The target was a class I SAM-dependent methyltransferase from Bacteroidales, possibly a single domain of it. Its site comprised an exposed strand edge, with a hydrophobic sheet face on one side and a helix bearing aromatic residues on the other.

Target sequence: MQERQNNRRLYFQELATTSRKYYLPYIQAHKAIKAGMNILEVGCGNGGNLLPFAEMGCCTVGVDIAEIRINDATRFFREAGAKGIFVTCDIQ

Starting design, an 82-residue minibinder: DEDDEDDEDEDLKESLKKFAEVLKEVLKKFKNTDLVVADINAADKKLAEEIMKIIKRLIGKNLFFRIVDENGEIIEEAFIEQ

The predicted pose of the binder on its target:
């Protein structure tokens, strides 16, 4: 139980790193991203892609079909000191 | 087998309706959204296509999306800025 959550936390951190290095800069080539902007991610998973947006001061909201991933996203954002709202969208 | 497929089709339709309803509520609650990003891992290509139809219909602008299959290959990608 604890080991599985630690592995998911590591994955969150890896996604956040990739998002910070590649994903956010790629999006910024198409649209200026500034603090205070409202960002919604559909299919947010554990929130890793959104973390760099929140770190730069964006207001982030994520939706995902899996409650486990949403619970992780909420926990991991809290642990990172980041603000985010995560909503489960059950399509099963 | 055909009954199973029919049952799955009805479950899929109901799930897609729930998805659309939740997305509508999120958009209504957070109505000043500056950018929507969607990065959908689609092990089921049919499901992913139906989800993206809903996303495109409800989010007409400022949308960056990718649909990625189970192998990591991008099925569809676009930035809709208007």
């Amino acid at each position: 139980m604890q080991e599985r959550q630690n592995n998911r936390r590591l994955y969150f951190q890896e996604l956040a790193t990739t998002s910070r290095k590649y994903y956010l800069p790629y999006i910024q080539a198409h649209k200026a991203i500034k603090a205070g902007m409202n960002i919604l991610e559909v299919g947010c998973g554990n929130g890793g892609n959104l973390l760099p947006f929140a770190e730069m001061g964006c207001c982030t909201v994520g939706v995902d079909i899996a409650e486990i991933r949403i619970n992780d996203a909420t926990r991991f954002f809290r642990e990172a000191g980041a603000k985010g709202i995560f909503v489960t969208c059950d399509i099963q | 087998d055909e009954d199973d497929e029919d049952d799955e089709d009805e479950d899929l339709k109901e799930s897609l309706k729930k998805f659309a309803e939740v997305l509508k509520e999120v958009l209504k609650k957070f109505k000043n959204t500056d950018l929507v990003v969607a990065d959908i891992n689609a092990a089921d290509k049919k499901l992913a296509e139906e989800i993206m139809k809903i996303i495109k219909r409800l989010i007409g602008k400022n949308l960056f999306f990718r649909i990625v299959d189970e192998n990591g290959e991008i099925i569809e990608e676009a930035f809709i800025e208007q």

All structures and outcomes here were computed, and none came from a binding measurement. The binder's first strand and the loop before it paired with target Asn38, Leu40 and Val42. Its first helix covered the sheet face, while its second and third strands met the target helix. Each step was made on the best design so far, the current lead, and compared with it.

Step 1 was N32M+I59W, both in binder loops. Asn32 had hydrogen-bonded through its backbone to target Asn38, and Ile59 had grazed target Val42. Predicted affinity fell sharply. Met32 kept the backbone bond, Trp59 found no steady partner, and binder Leu35 lost target Lys31. The bulky tryptophan may have disturbed the fold, though neither substitution was tested alone.

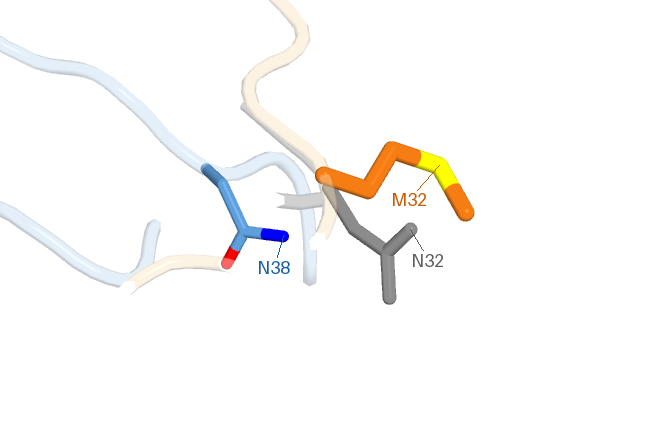
N32M beside target Asn38, with the old side chain gray, the new one orange and the target blue. The close-ups each come from a single predicted structure, whose polar contacts are dashed; the description keeps to bonds found in a majority of the models.

Step 2 was I40T+L47A. Binder Ile40, in the first strand, had brushed target Val42 and Gly43; Leu47, in the second helix, had no steady target contact. The variant was predicted to bind more weakly than the current lead. Neither new residue engaged the target, and binder Phe19, Phe30 and Val36 lost hydrophobic contacts while others formed. The smaller side chains possibly loosened the binder's core.

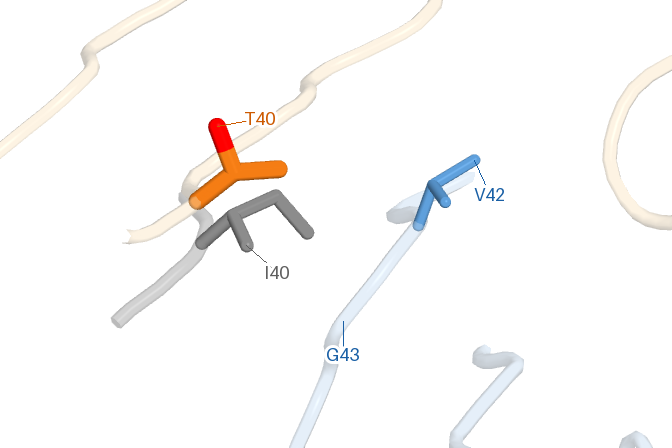
I40T with target Val42 and Gly43.

Step 3 was N32S+D34G. Both binder loop residues had hydrogen-bonded to target Asn38, Asp34 through backbone and side chain alike while resting against target Met37. The modelled consequence was greatly weakened binding. Ser32 left the target and Gly34 only skimmed Asn38. Losing those bonds, along with glycine's flexibility, probably frayed the strand pairing.

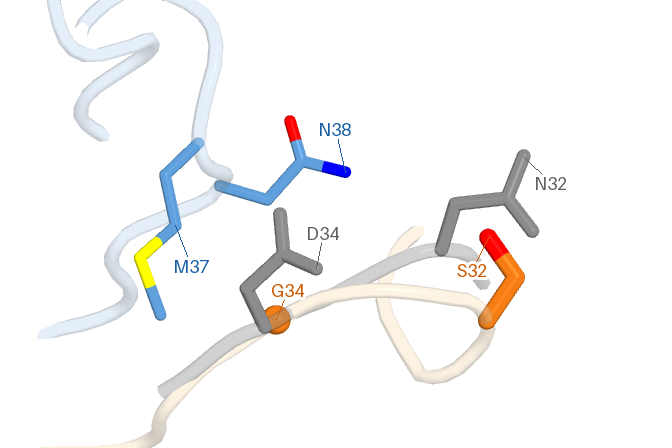
N32S+D34G with target Met37 and Asn38.

Step 4 was L47Q+F79W. Binder Leu47 had no steady partner on the target, while Phe79, in the third strand, had lain against target His30 and Lys31. The predicted effect on binding was unfavorable. Trp79 kept those partners and added target Ile27, and Gln47 stayed clear, so the contacts did not explain the decline.

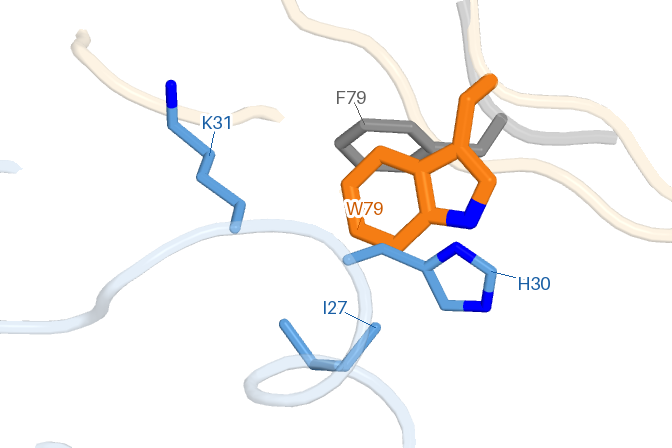
F79W with target Ile27, His30 and Lys31.

Step 5 was F30G+F79Y. Binder Phe30, in the loop after the first helix, had covered target Val61 and Ile85, and Phe79 had met target His30 and Lys31. Binding was estimated to diminish. Gly30 held no target contact, and Tyr79 retained only His30. Uncovering the hydrophobic patch was a plausible cost, as was losing Lys31.

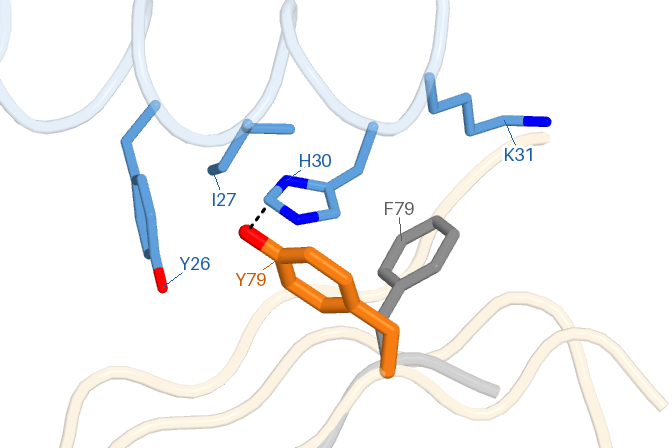
F79Y with target Tyr26, Ile27, His30 and Lys31.

Step 6 was E25K+F65Y. Neither Glu25, in the binder's first helix, nor Phe65, in its second strand, had touched the target steadily. Predicted affinity improved, and this variant became the current lead. Lys25 and Tyr65 also lacked steady target contacts, leaving the gain unexplained by the interface. An effect on the binder's charge balance or fold was possible.

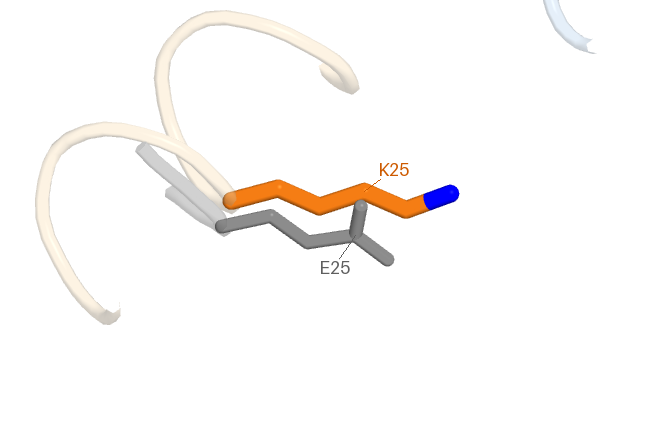
E25K, with no target residue near enough to draw.

Step 7 was F19E+F79V. In the current lead, Phe19 of the first helix had rested on target Val42, and Phe79 on target His30 and Lys31. The variant was modelled as a far weaker binder. Glu19 only grazed target Cys89, and Val79 kept His30 alone. A carboxylate likely suited the hydrophobic face poorly, and the shorter valine may have added to the loss.

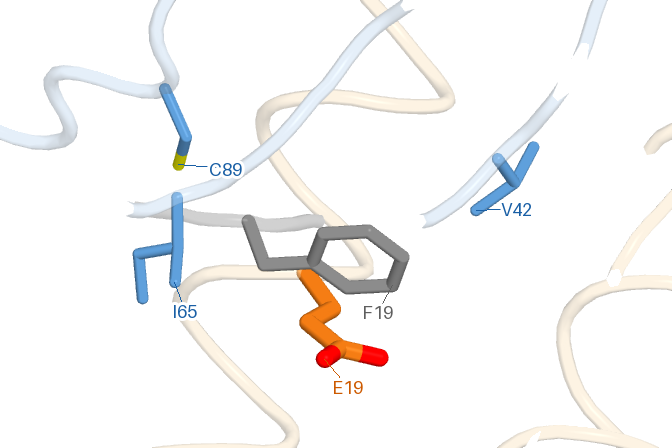
F19E with target Val42, Ile65 and Cys89.

Step 8 was F30Y+N62D, both in binder loops. Phe30 had covered target Val61 and Ile85, and Asn62 had scarcely reached target Lys31. The computed consequence was strengthened binding, and both substitutions joined the current lead. Asp62 lay against Lys31 and formed a salt bridge with it, Tyr30 kept Val61 but not Ile85, and binder Lys18 gained target Ile91. The charge pair was an attractive explanation, although N62D was not tested alone.

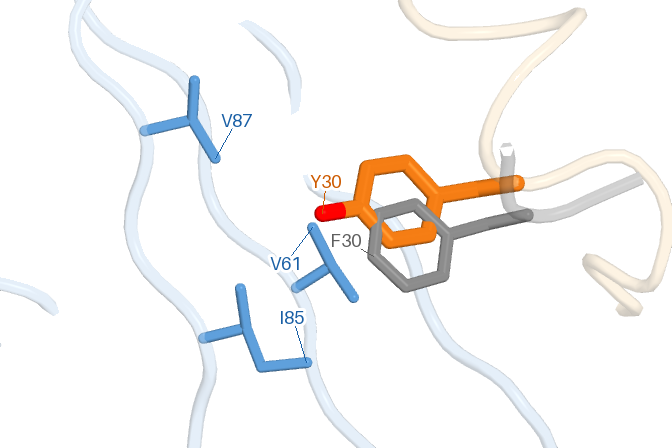
F30Y with target Val61, Ile85 and Val87.

Step 9 was K18T+D34L. Binder Lys18, in the first helix, had touched target Ile91; Asp34 had touched target Met37 and hydrogen-bonded to Asn38. The predicted effect on binding was strongly unfavorable. Thr18 still met Ile91, and Leu34 preserved the Met37 contact and backbone pairing. Leucine's side chain could not bond to the Asn38 backbone, however, which suggested that this polar link mattered.

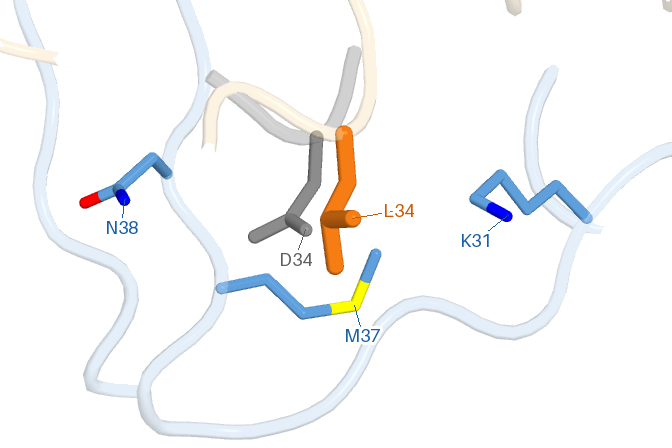
D34L with target Lys31, Met37 and Asn38.

Step 10 was V37I+K56P. Binder Val37, in the first strand, had paired with target Leu40 and Val42 and touched Glu41; Lys56 had no steady target contact. The model estimated that binding diminished. Ile37 kept these interactions and added target Ile39 and Phe53, but binder Asp39 lost a hydrogen bond to target Asn49. Pro56 stayed off the target and may have distorted the binder's second helix, since proline lacks a backbone amide hydrogen.

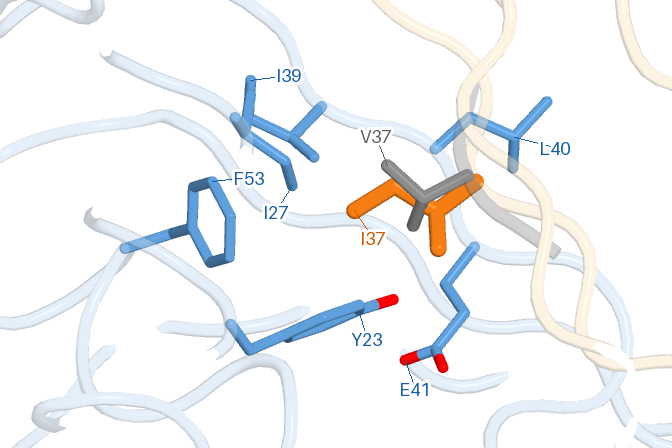
V37I with target Ile39, Leu40, Glu41 and Phe53 among its neighbors.

Step 11 was D34P+E77I. Binder Asp34 had engaged target Met37 and Asn38, while Glu77, in the third strand, had leaned on target Tyr26 and hydrogen-bonded to it. Expected affinity was greatly reduced. Pro34 and Ile77 still touched those partners but made no hydrogen bonds, and binder Leu35 also lost its backbone bond to Asn38. Nonpolar contact apparently could not replace the polar links.

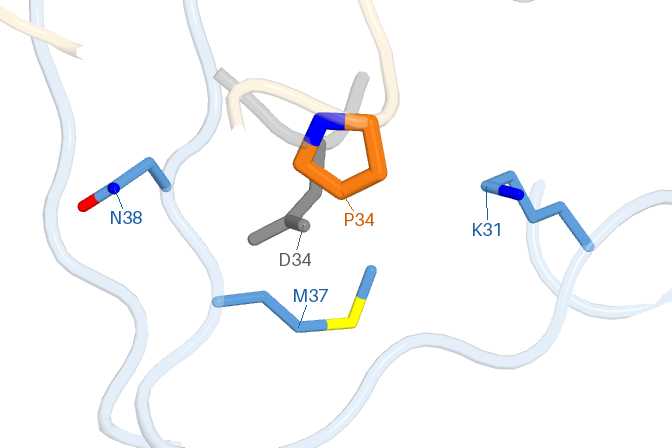
D34P with target Lys31, Met37 and Asn38.

Step 12 was L35V+D62E. Binder Leu35, in the first strand, had touched target Lys31 and Ile39 and paired with Asn38 and Leu40; binder Asp62 had formed the salt bridge to Lys31. The variant was predicted to be a weaker binder than the current lead. All these contacts persisted, so they offered no explanation. Shorter valine may have fitted less snugly, or longer glutamate may have been costlier to hold in place.

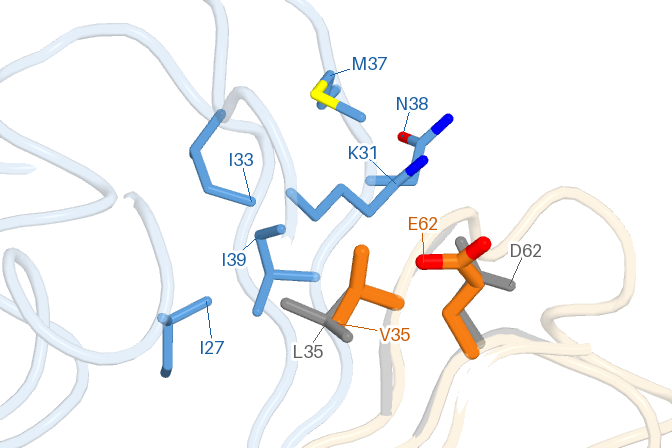
L35V+D62E with target residues including Lys31, Asn38 and Ile39.

Step 13 was K18F+D39E. Binder Lys18 had touched target Ile91, and Asp39, in the first strand, had hydrogen-bonded to target Asn49 near the like charge of Glu41. Modelled binding was roughly preserved, and the current lead stayed. Phe18 reached target Asp90 as well as Ile91, while Glu39 lost both the hydrogen bond and the close approach to Glu41, only brushing Val42 and Asn49. Gains and losses may have cancelled.

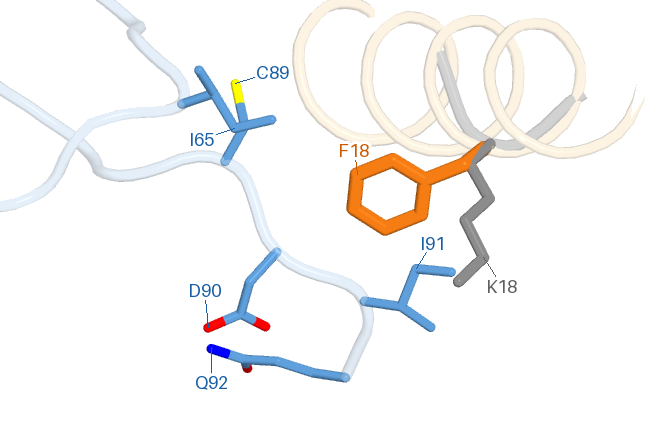
K18F with target Ile65, Cys89, Asp90, Ile91 and Gln92.

Step 14 was D34S+A38L. Binder Asp34 had held target Met37 and Asn38, and Ala38, in the first strand, had lightly touched target Tyr23 and Val42. The computed effect on binding was unfavorable. Leu38 settled against Val42, but Ser34 kept only the backbone pairing with Asn38. As with every replacement tried for Asp34, the side-chain hydrogen bond disappeared, making it a plausible shared cause.

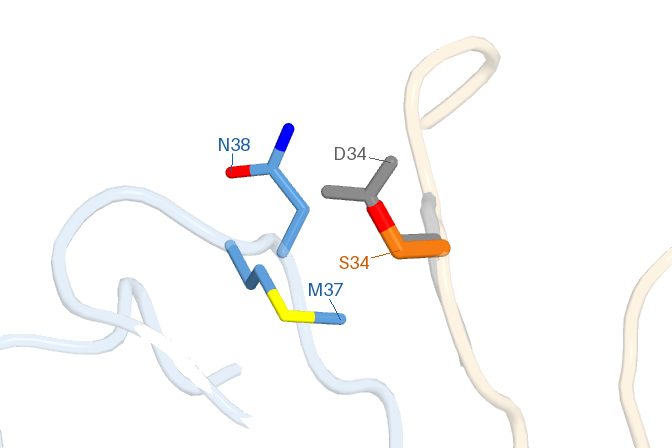
D34S with target Met37 and Asn38.

Step 15 was F19E+F79V, now on the lead carrying Tyr30 and Asp62. Binder Phe19 had contacted target Val42, and Phe79 target His30 and Lys31. Binding was estimated to diminish greatly, as in step 7. Glu19 made no steady target contact, Val79 lost Lys31, and binder Lys18 lost target Ile91. The repeat supported a need for at least one of these rings without separating their roles.

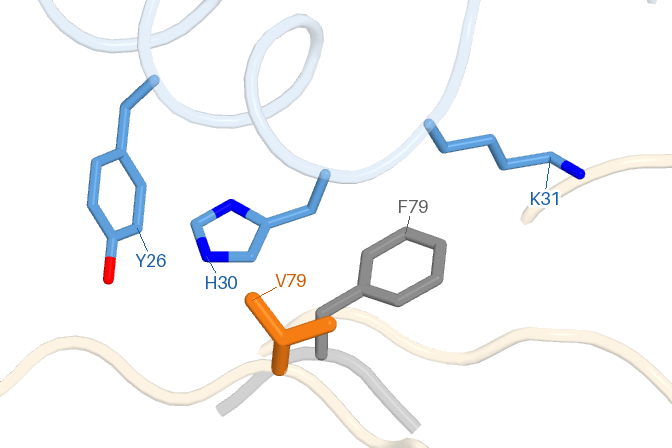
F79V with target Tyr26, His30 and Lys31.

Step 16 was L27E+Y30F. Binder Leu27, in the first helix, had grazed target Leu40, and Tyr30 had rested on target Val61. Predicted affinity was reduced. Phe30 kept Val61, while Glu27 had no steady target contact. A charge near the hydrophobic face may have been costly, but so might removal of the tyrosine hydroxyl.

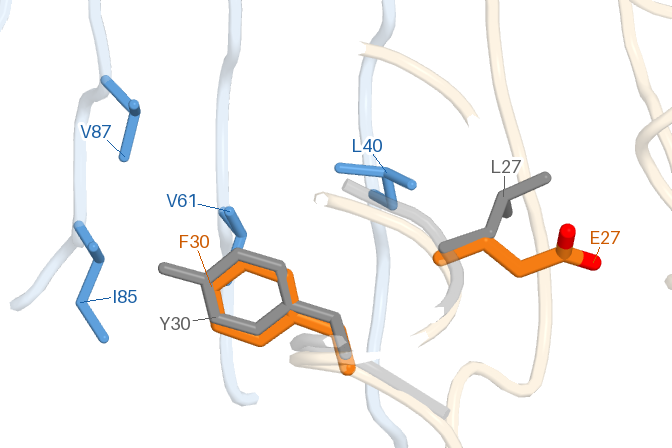
L27E+Y30F with target Leu40, Val61, Ile85 and Val87.

Step 17 was V26L+F64L. Binder Val26, in the first helix, had sat against target Leu40 and Val63; Phe64, in the second strand, against target Tyr23, Tyr26 and Ile27. The variant was modelled as a weaker binder. Leu26 lost Leu40, while Leu64 kept the same partners. Leucine perhaps fitted the sheet less well than valine, or matched the tyrosines less well than an aromatic ring.

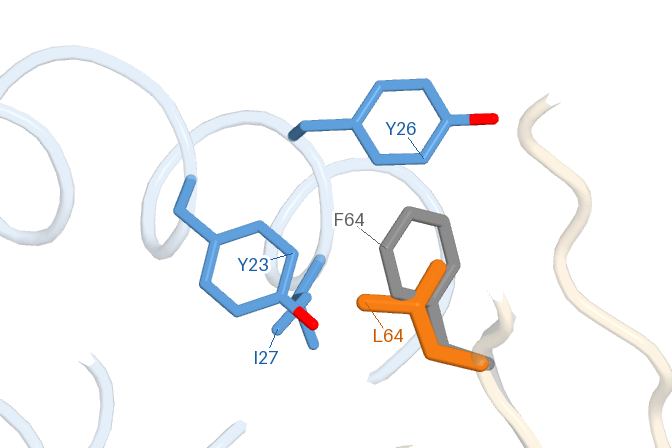
F64L with target Tyr23, Tyr26 and Ile27.

Step 18 was F19L+V36L. Binder Phe19 had rested on target Val42, and Val36, in the first strand, had skimmed target Leu40 and Val42. The predicted consequence was much weaker binding. Leu36 pressed against Leu40, while Leu19 met target Ile91 instead of Val42. Glu19 had also lost Val42, suggesting that the ring's reach mattered as well as its hydrophobicity, though crowding by Leu36 remained possible.

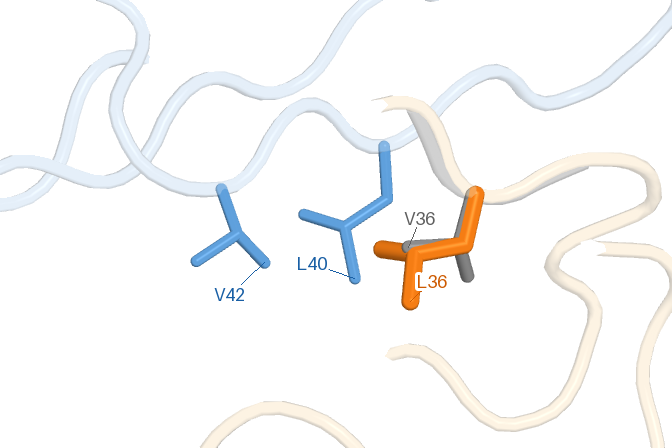
V36L with target Leu40 and Val42.

The best design overall came from step 8 and carried E25K+F30Y+N62D+F65Y. It was predicted to bind better than the start, with a confidently modelled interface.

Final sequence: DEDDEDDEDEDLKESLKKFAEVLKKVLKKYKNTDLVVADINAADKKLAEEIMKIIKRLIGKDLFYRIVDENGEIIEEAFIEQ

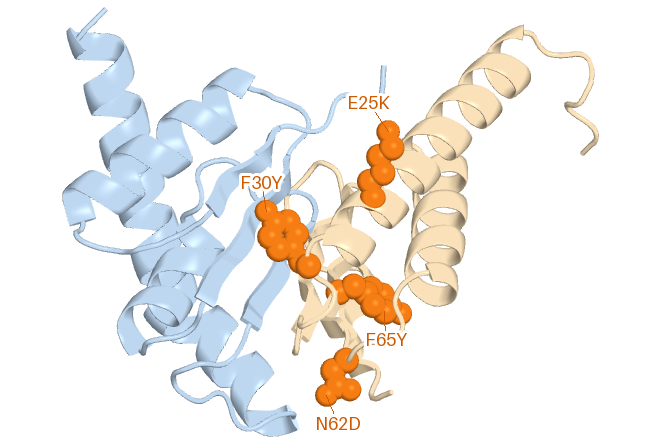
The whole final complex, with the target pale blue, the binder pale orange and side chains that differ from the start as orange spheres.

Because substitutions came in pairs, preferences at single positions remained inferences. The predictions favored a binder strand paired with target Asn38, Leu40 and Val42 through hydrophobic Leu35 and Val37, preceded by Asp34 with its side chain bonded to the Asn38 backbone. On the sheet face, they favored binder Phe19 over target Val42, compact Val26 against target Leu40 and Val63, and aromatic Tyr30 over target Val61. Along the target helix, they favored binder Phe64 against Tyr23, Tyr26 and Ile27, binder Phe79 against His30 and Lys31, and the carboxylates of binder Glu77 and Asp62 facing Tyr26 and Lys31, respectively. Binder Lys25 and Tyr65 were favored together despite having no steady target contact.

The predictions disfavored designs that put charge on the hydrophobic face, shrank the interface aromatics, removed hydrogen bonds to target Asn38, or introduced glycine or proline into the binder's pairing loop or proline into its second helix. Variants whose larger side chains reached additional target residues brought no predicted gain.